Engineer: The target is a cupin domain-containing protein from the TACK group: MKVLDARLYGERWTVAYRENDKWQVGIYIPENASLREVTVLEKHDRPELFVLLEGEITLVVSEDGSELREVKMEPGKLYVVDEWHNAYRPGGRRGVALVVEAPGVETEYMEVSPRCNE

The starting binder is a nanobody: QLQLVESGGGLVQPGGSLRLSCEASGFTFSKTGMGWYRQAPGKQRELVAFISTKNSTNYADSVKGRFTISRDNAKNTVYLQMNSLRPEDTAIYYCAALILYRREVYRYWGKGTPVTVSS

The predicted pose of the binder on its target:
């Protein structure tokens, strides 16, 4: 049995565990502190699973970059993301997510206009 | 050394059209997302249109249906076709490259090309 403590990671993204080329677990701490700071979206060639581990994270998702939807993560919920996305920690407060994905996903980036809440 | 050279700006009447071009050098163009931004006097620079490495596009709401971004990887050039121009489109238009460096995203800007829409 291996025990990994997510509280020991401070980087934006850390691969905490990888099972060869089959699956990996990352610890994610969004760099953005508000919707306005979200100016770039990412899209991967395979879906990712997000789970809130600690604090507060709001996911930002979009079908094509033209409209952004905010999703406040809740404990105990699983978020399977297969669209343009980013995230922020409201007010810069602590927020840590677990991410499960295939290793070596291809990532595409897109600029979007800064948005305000509402 | 990165270079972005815009051209095609000028004076045009409302309802007119212009085609902006941006020739890029000093990086792998086909692997770089490209965009057009604009800045009117007294206002912040704003995104107009963006085109990804896989030709996914995003437009500011104010230009949707009127402006079209495109790219030609063989010529290292990104274009902005601006139709149905309005006085509020008057601005300096900047070409931009979305550069990834040390796991950070940076925007590299051209010098800009002015566009004036006046009756």

Where do they meet?

Analyst: Mainly along target residues 106 to 113, largely a strand, numbering each chain sequentially rather than by an antibody scheme. All structures and binding effects here are computed, so experiments might disagree.

In the binder's CDR2, Ser52 and Ser56 hydrogen-bond to target Glu108, and Lys54 rests against it. Binder Phe50 covers target Met110 and Glu111, while Asn58 touches that methionine and bonds to the Glu111 backbone. Framework Tyr37 and Leu47 and CDR3 Leu98 and Arg107 also surround target Glu111, and binder Leu100 meets target Tyr109.

Engineer: With that as the reference, what happens on changing binder Ser52 to Ile and Leu98 to Phe?

Analyst: Predicted binding is weaker. The variant has no reliable placement, so its contacts are unknown. Isoleucine lacks the hydroxyl that bonds to target Glu108, and phenylalanine may crowd target Glu111. Either could be responsible.

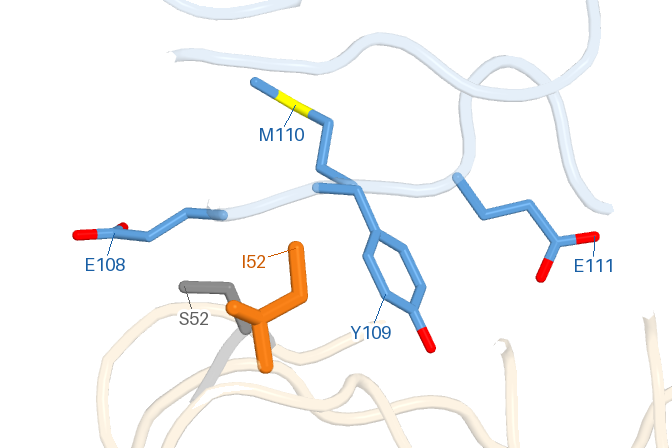
Ser52 to Ile near target Glu108 and Tyr109, with the old side chain gray, the new one orange and target residues blue. Here and below, any dashes link polar atoms that lie close in one sampled model; a bond that most other predictions lack is treated as absent in the text.

Engineer: What about Lys54 to Ala with Ser56 to Asn?

Analyst: The pair underperforms in silico, and its docking is uncertain. Both original residues contact target Glu108. Alanine has little reach, and asparagine may not reproduce serine's hydrogen-bond geometry.

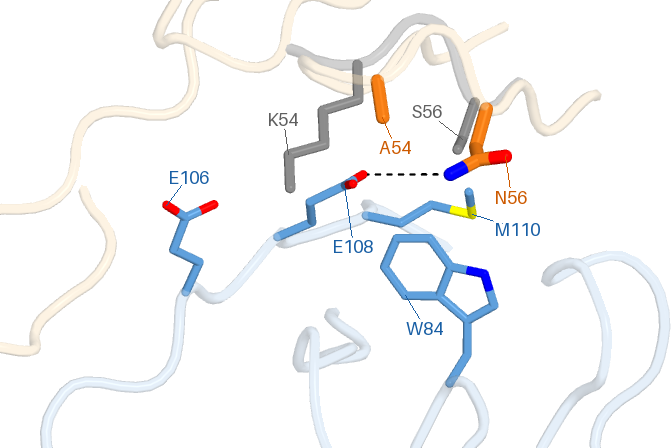
Ser56 to Asn and Lys54 to Ala near target Trp84, Glu106 and Glu108.

Engineer: And Phe50 to Trp with Arg107 to Tyr?

Analyst: That is predicted to be deleterious. Binder Arg107 hydrogen-bonds to target Thr39 and forms a salt bridge with target Glu111, a charge pairing tyrosine cannot supply. Tryptophan may also fit poorly over target Met110, though no dependable structure shows this.

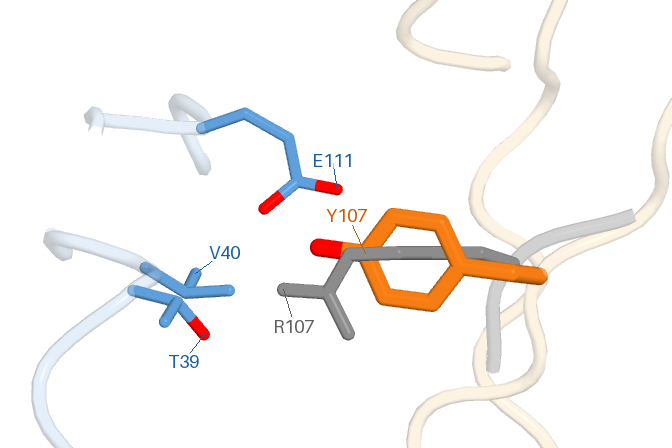
Arg107 to Tyr, overlaid on the reference pose, near target Thr39, Val40 and Glu111.

Engineer: How do Lys54 to Asn and Asn58 to Ile fare?

Analyst: They weaken predicted binding and leave the complex unresolved. Isoleucine's side chain cannot take over the hydrogen bond to the target Glu111 backbone, a plausible cost, but shortening the lysine beside target Glu108 may contribute.

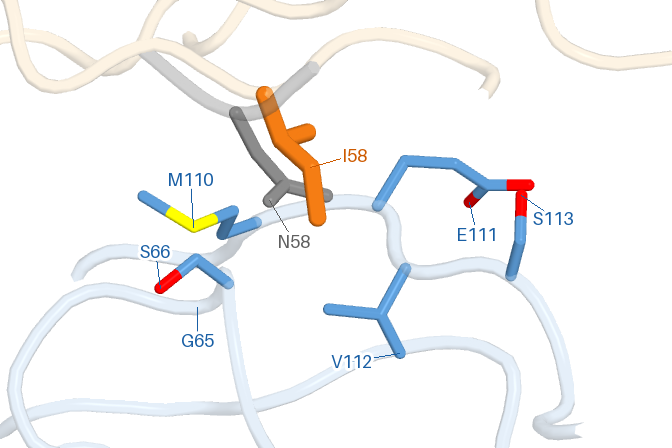
Asn58 to Ile near target Met110, Glu111 and Val112.

Engineer: Suppose the replacements are Ser52 to Lys and Leu100 to Trp.

Analyst: This variant underperforms in silico, with no trustworthy geometry. Lysine complements the charge of target Glu108 but may be too long for a spot where serine bonds at close range. Tryptophan also adds bulk beside target Tyr109.

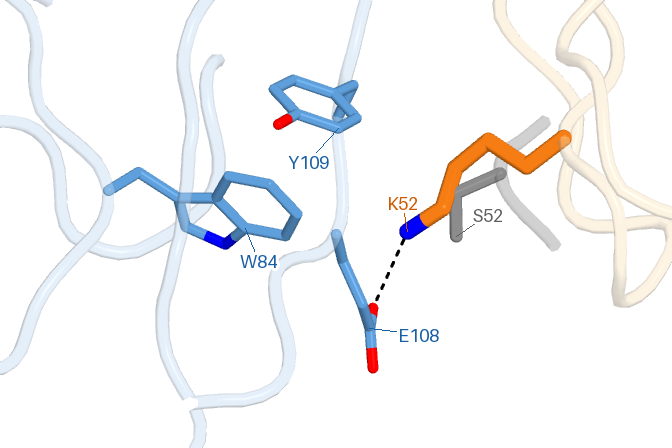
Ser52 to Lys near target Trp84, Glu108 and Tyr109.

Engineer: What of Ser56 to Arg with Arg102 to Asp?

Analyst: Predicted binding is weaker, and the new contacts cannot be read. Binder Arg102 has no persistent partner, which points toward the loss of serine's bond to target Glu108. Still, adding aspartate near an acidic site could also hurt.

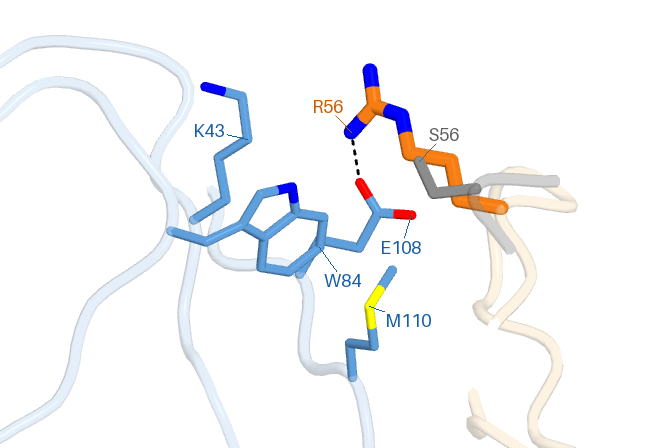
Ser56 to Arg near target Trp84, Glu108 and Met110.

Engineer: And Leu100 to Met with Arg103 to Gly?

Analyst: The pair is predicted to be beneficial, and this variant becomes the reference. Methionine lies against target Tyr109 as leucine does. Arginine only grazes target Trp13, and glycine makes no lasting contact. Those contacts do not explain the gain, though a flexible, unbranched methionine or a freer backbone might help CDR3 settle.

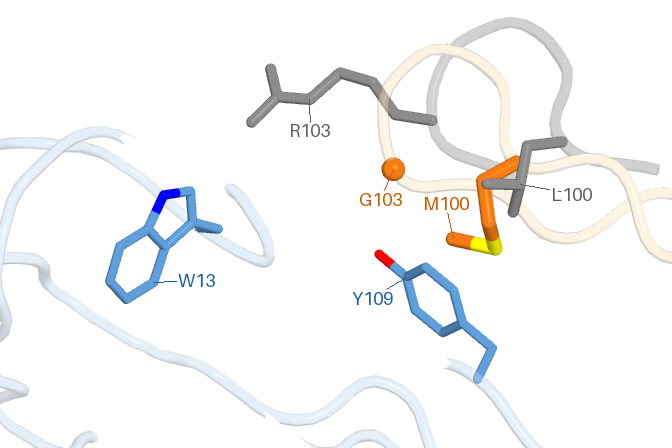
Leu100 to Met and Arg103 to Gly with target Trp13 and Tyr109.

Engineer: From there, what do Lys54 to Asn and Gly103 to Glu do?

Analyst: They weaken predicted binding. In this reference, binder Lys54 forms a salt bridge with target Glu106. Asparagine loses it, although it hydrogen-bonds to target Glu108. The new glutamate only brushes target Trp13, and binder Glu104 comes near target Glu31. A poorer overall charge match is a reasonable inference.

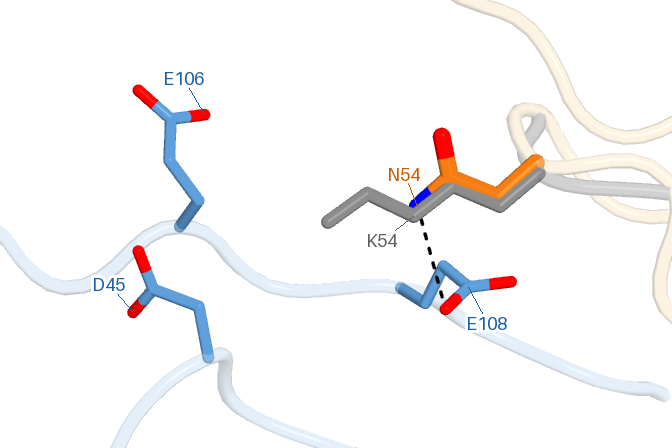
Lys54 to Asn near target Asp45, Glu106 and Glu108.

Engineer: How about Ser56 to Asp and Asn58 to Gln?

Analyst: Predicted binding is much weaker, with no convincing bound arrangement. Aspartate would put a negative charge where serine bonds to target Glu108, and the longer glutamine may miss the bond to the target Glu111 backbone.

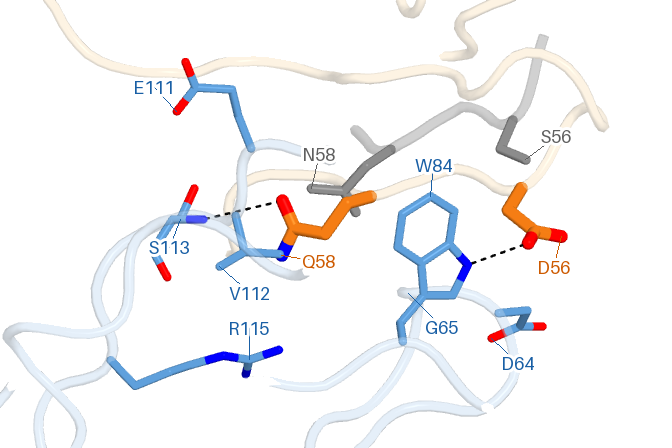
Asn58 to Gln and Ser56 to Asp near target Asp64, Trp84 and Glu111.

Engineer: And Lys54 to His with Ser56 to Gln?

Analyst: That variant underperforms badly in silico. Its placement is uncertain, but mostly uncharged histidine is a poor substitute in the salt bridge to target Glu106, and glutamine may be too long to copy serine's bond to target Glu108.

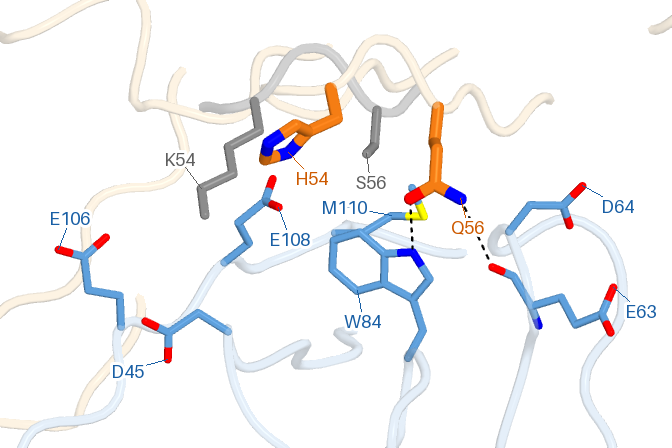
Ser56 to Gln and Lys54 to His near target Trp84, Glu106 and Glu108.

Engineer: What follows from Asn58 to Phe and Arg107 to Asn?

Analyst: They are predicted to be strongly deleterious. The original residues hold target Glu111 by its backbone and its charge, respectively. No clear structure emerges, but phenylalanine cannot make that hydrogen bond, nor asparagine that salt bridge.

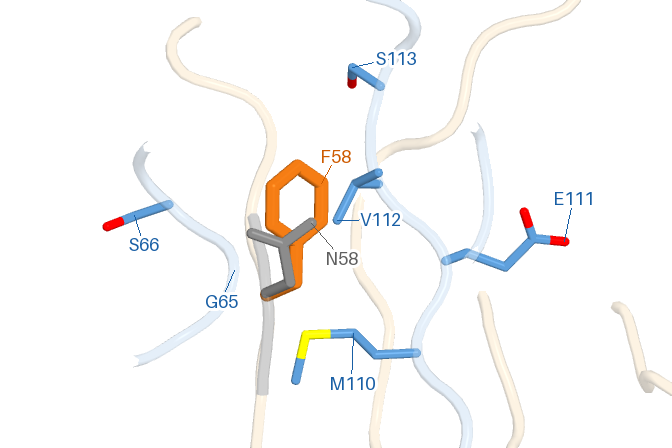
Asn58 to Phe, overlaid on the reference pose, near target Met110, Glu111 and Val112.

Engineer: What about Lys54 to Ile with Thr57 to Val?

Analyst: Predicted binding falls sharply, and the nanobody cannot be placed reliably. Isoleucine removes the charge that pairs with target Glu106. Binder Thr57 only skims target Asp64 and Met110, so losing lysine seems the likelier cause, though it is not isolated.

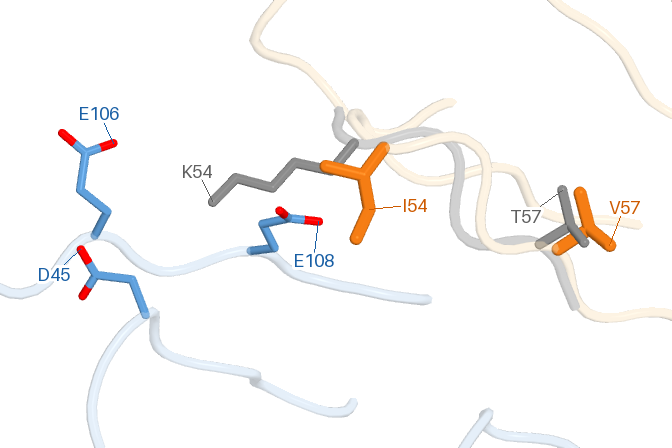
Lys54 to Ile and Thr57 to Val with target Asp45, Glu106 and Glu108.

Engineer: And Thr57 to Val with Met100 to Trp?

Analyst: This combination underperforms in silico. Valine keeps the faint contact with target Asp64 and Met110, and tryptophan still meets target Tyr109, so the contacts offer no explanation. The rigid ring may simply fit less well than methionine.

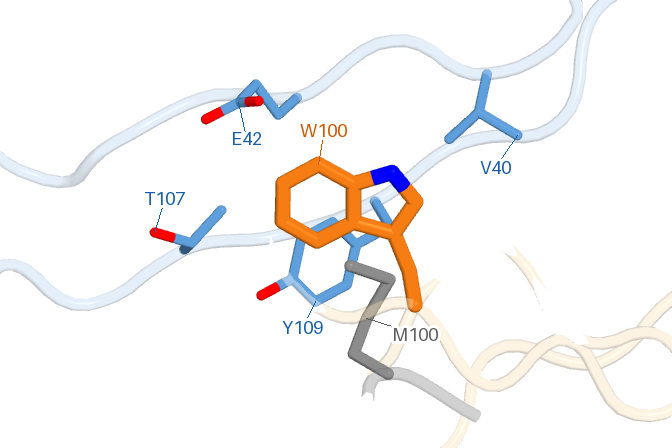
Met100 to Trp near target Val40, Glu42 and Tyr109.

Engineer: How do Phe50 to Leu and Ser56 to Asp compare?

Analyst: Predicted binding is far weaker, with the geometry undetermined. Leucine offers less surface to target Met110 and Glu111, and aspartate probably repels target Glu108. Both variants carrying this aspartate fare very poorly, which is suggestive without separating its effect.

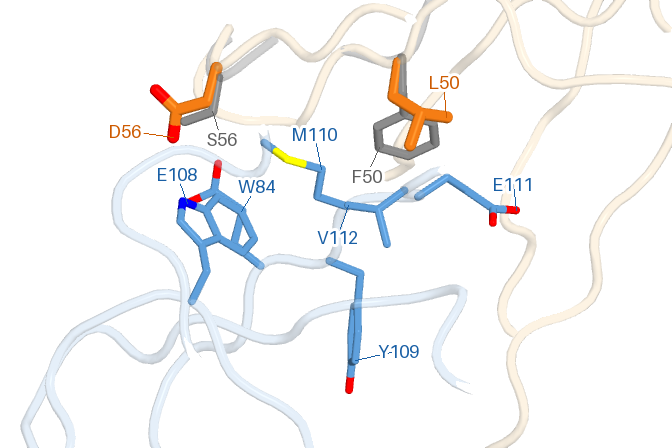
Phe50 to Leu and Ser56 to Asp, overlaid on the reference pose, near target Glu108, Met110 and Glu111.

Engineer: What about Thr53 to His with Val105 to Pro?

Analyst: This variant outperforms the reference in silico and takes its place. Two marginal contacts become closer packing, histidine against target Glu108 and proline against target Val40. Either may help, and proline may also stiffen CDR3. The gain comes even though binder Leu98 leaves target Glu111 and binder Glu104 approaches the like charge of target Glu31.

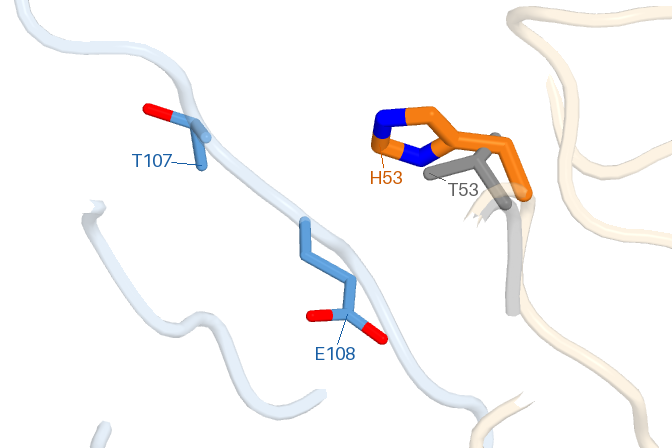
Thr53 to His near target Thr107 and Glu108.

Engineer: On that background, what of Ser52 to Tyr and Leu98 to Lys?

Analyst: They are predicted to be highly deleterious, and no credible docking results. Tyrosine is probably too large for serine's place beside target Glu108. Binder Leu98 now rests on target Val40, where lysine would bring a charge to a nonpolar contact.

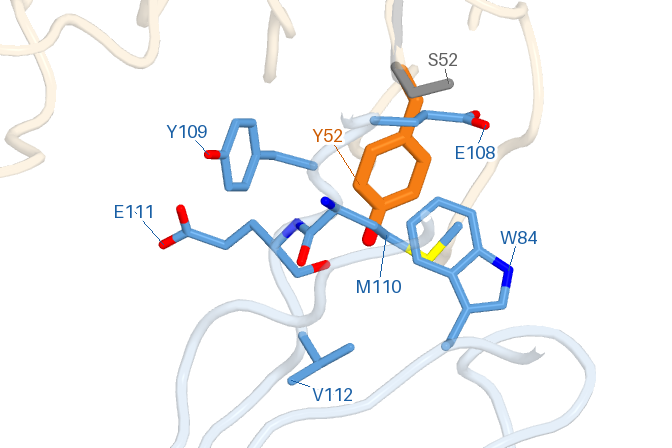
Ser52 to Tyr, overlaid on the reference pose, near target Trp84, Glu108 and Met110.

Engineer: And Leu98 to His with Gly103 to Arg?

Analyst: Predicted binding is much weaker, despite new contacts. Histidine trades leucine's contact with target Val40 for packing and a hydrogen bond at target Glu111. Where glycine only grazes target Arg12, arginine bonds to it through the backbone, leans on target Trp13 and forms a salt bridge with target Glu42. However, binder Tyr37 and Arg107 stop packing against target Glu111. That disturbance may outweigh the additions, so more contacts need not mean a better design.

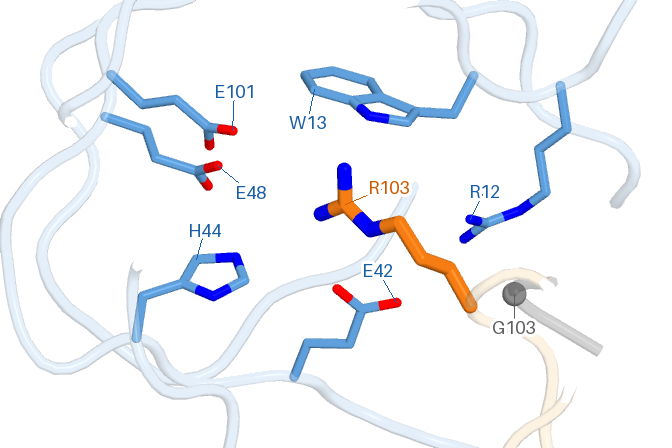
Gly103 to Arg near target Arg12, Trp13 and Glu42.

Engineer: Which design ranks highest overall?

Analyst: The one carrying Thr53 to His, Leu100 to Met, Arg103 to Gly and Val105 to Pro. It far outperforms the start in silico, with moderate confidence in its modelled interface.

Its sequence is: QLQLVESGGGLVQPGGSLRLSCEASGFTFSKTGMGWYRQAPGKQRELVAFISHKNSTNYADSVKGRFTISRDNAKNTVYLQMNSLRPEDTAIYYCAALIMYRGEPYRYWGKGTPVTVSS

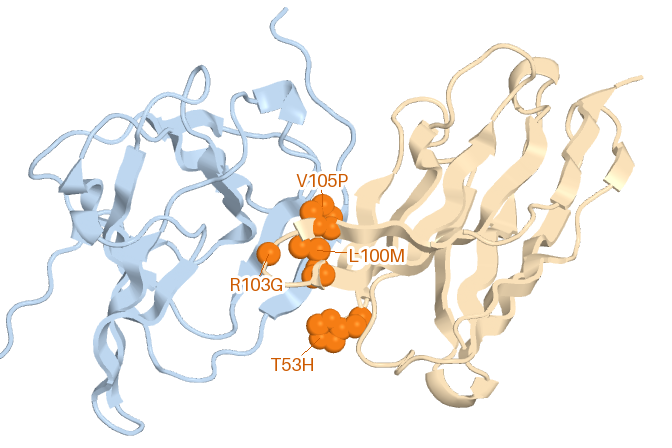
The final complex, with the target pale blue, the binder pale orange and side chains that differ from the start as orange spheres.

Engineer: What does this target want from a binder?

Analyst: The replacements come in pairs, so individual preferences are inferred. The predictions favor small hydroxyl side chains at binder positions 52 and 56 for target Glu108, and positive charges at 54 and 107 for target Glu106 and Glu111. They favor keeping binder Phe50 over target Met110 and binder Asn58 on the Glu111 backbone, supported by framework Tyr37 and Leu47, which are never varied.

Around that core, they favor moderate packing: binder His53 against target Glu108, and nonpolar Leu98, Met100 and Pro105 against the target's Val40 and Tyr109 patch, with glycine at binder position 103. They disfavor enlarging either serine, adding acidic residues, removing either salt bridge, placing tryptophan at 100, or gaining peripheral contacts at the expense of the packing around target Glu111.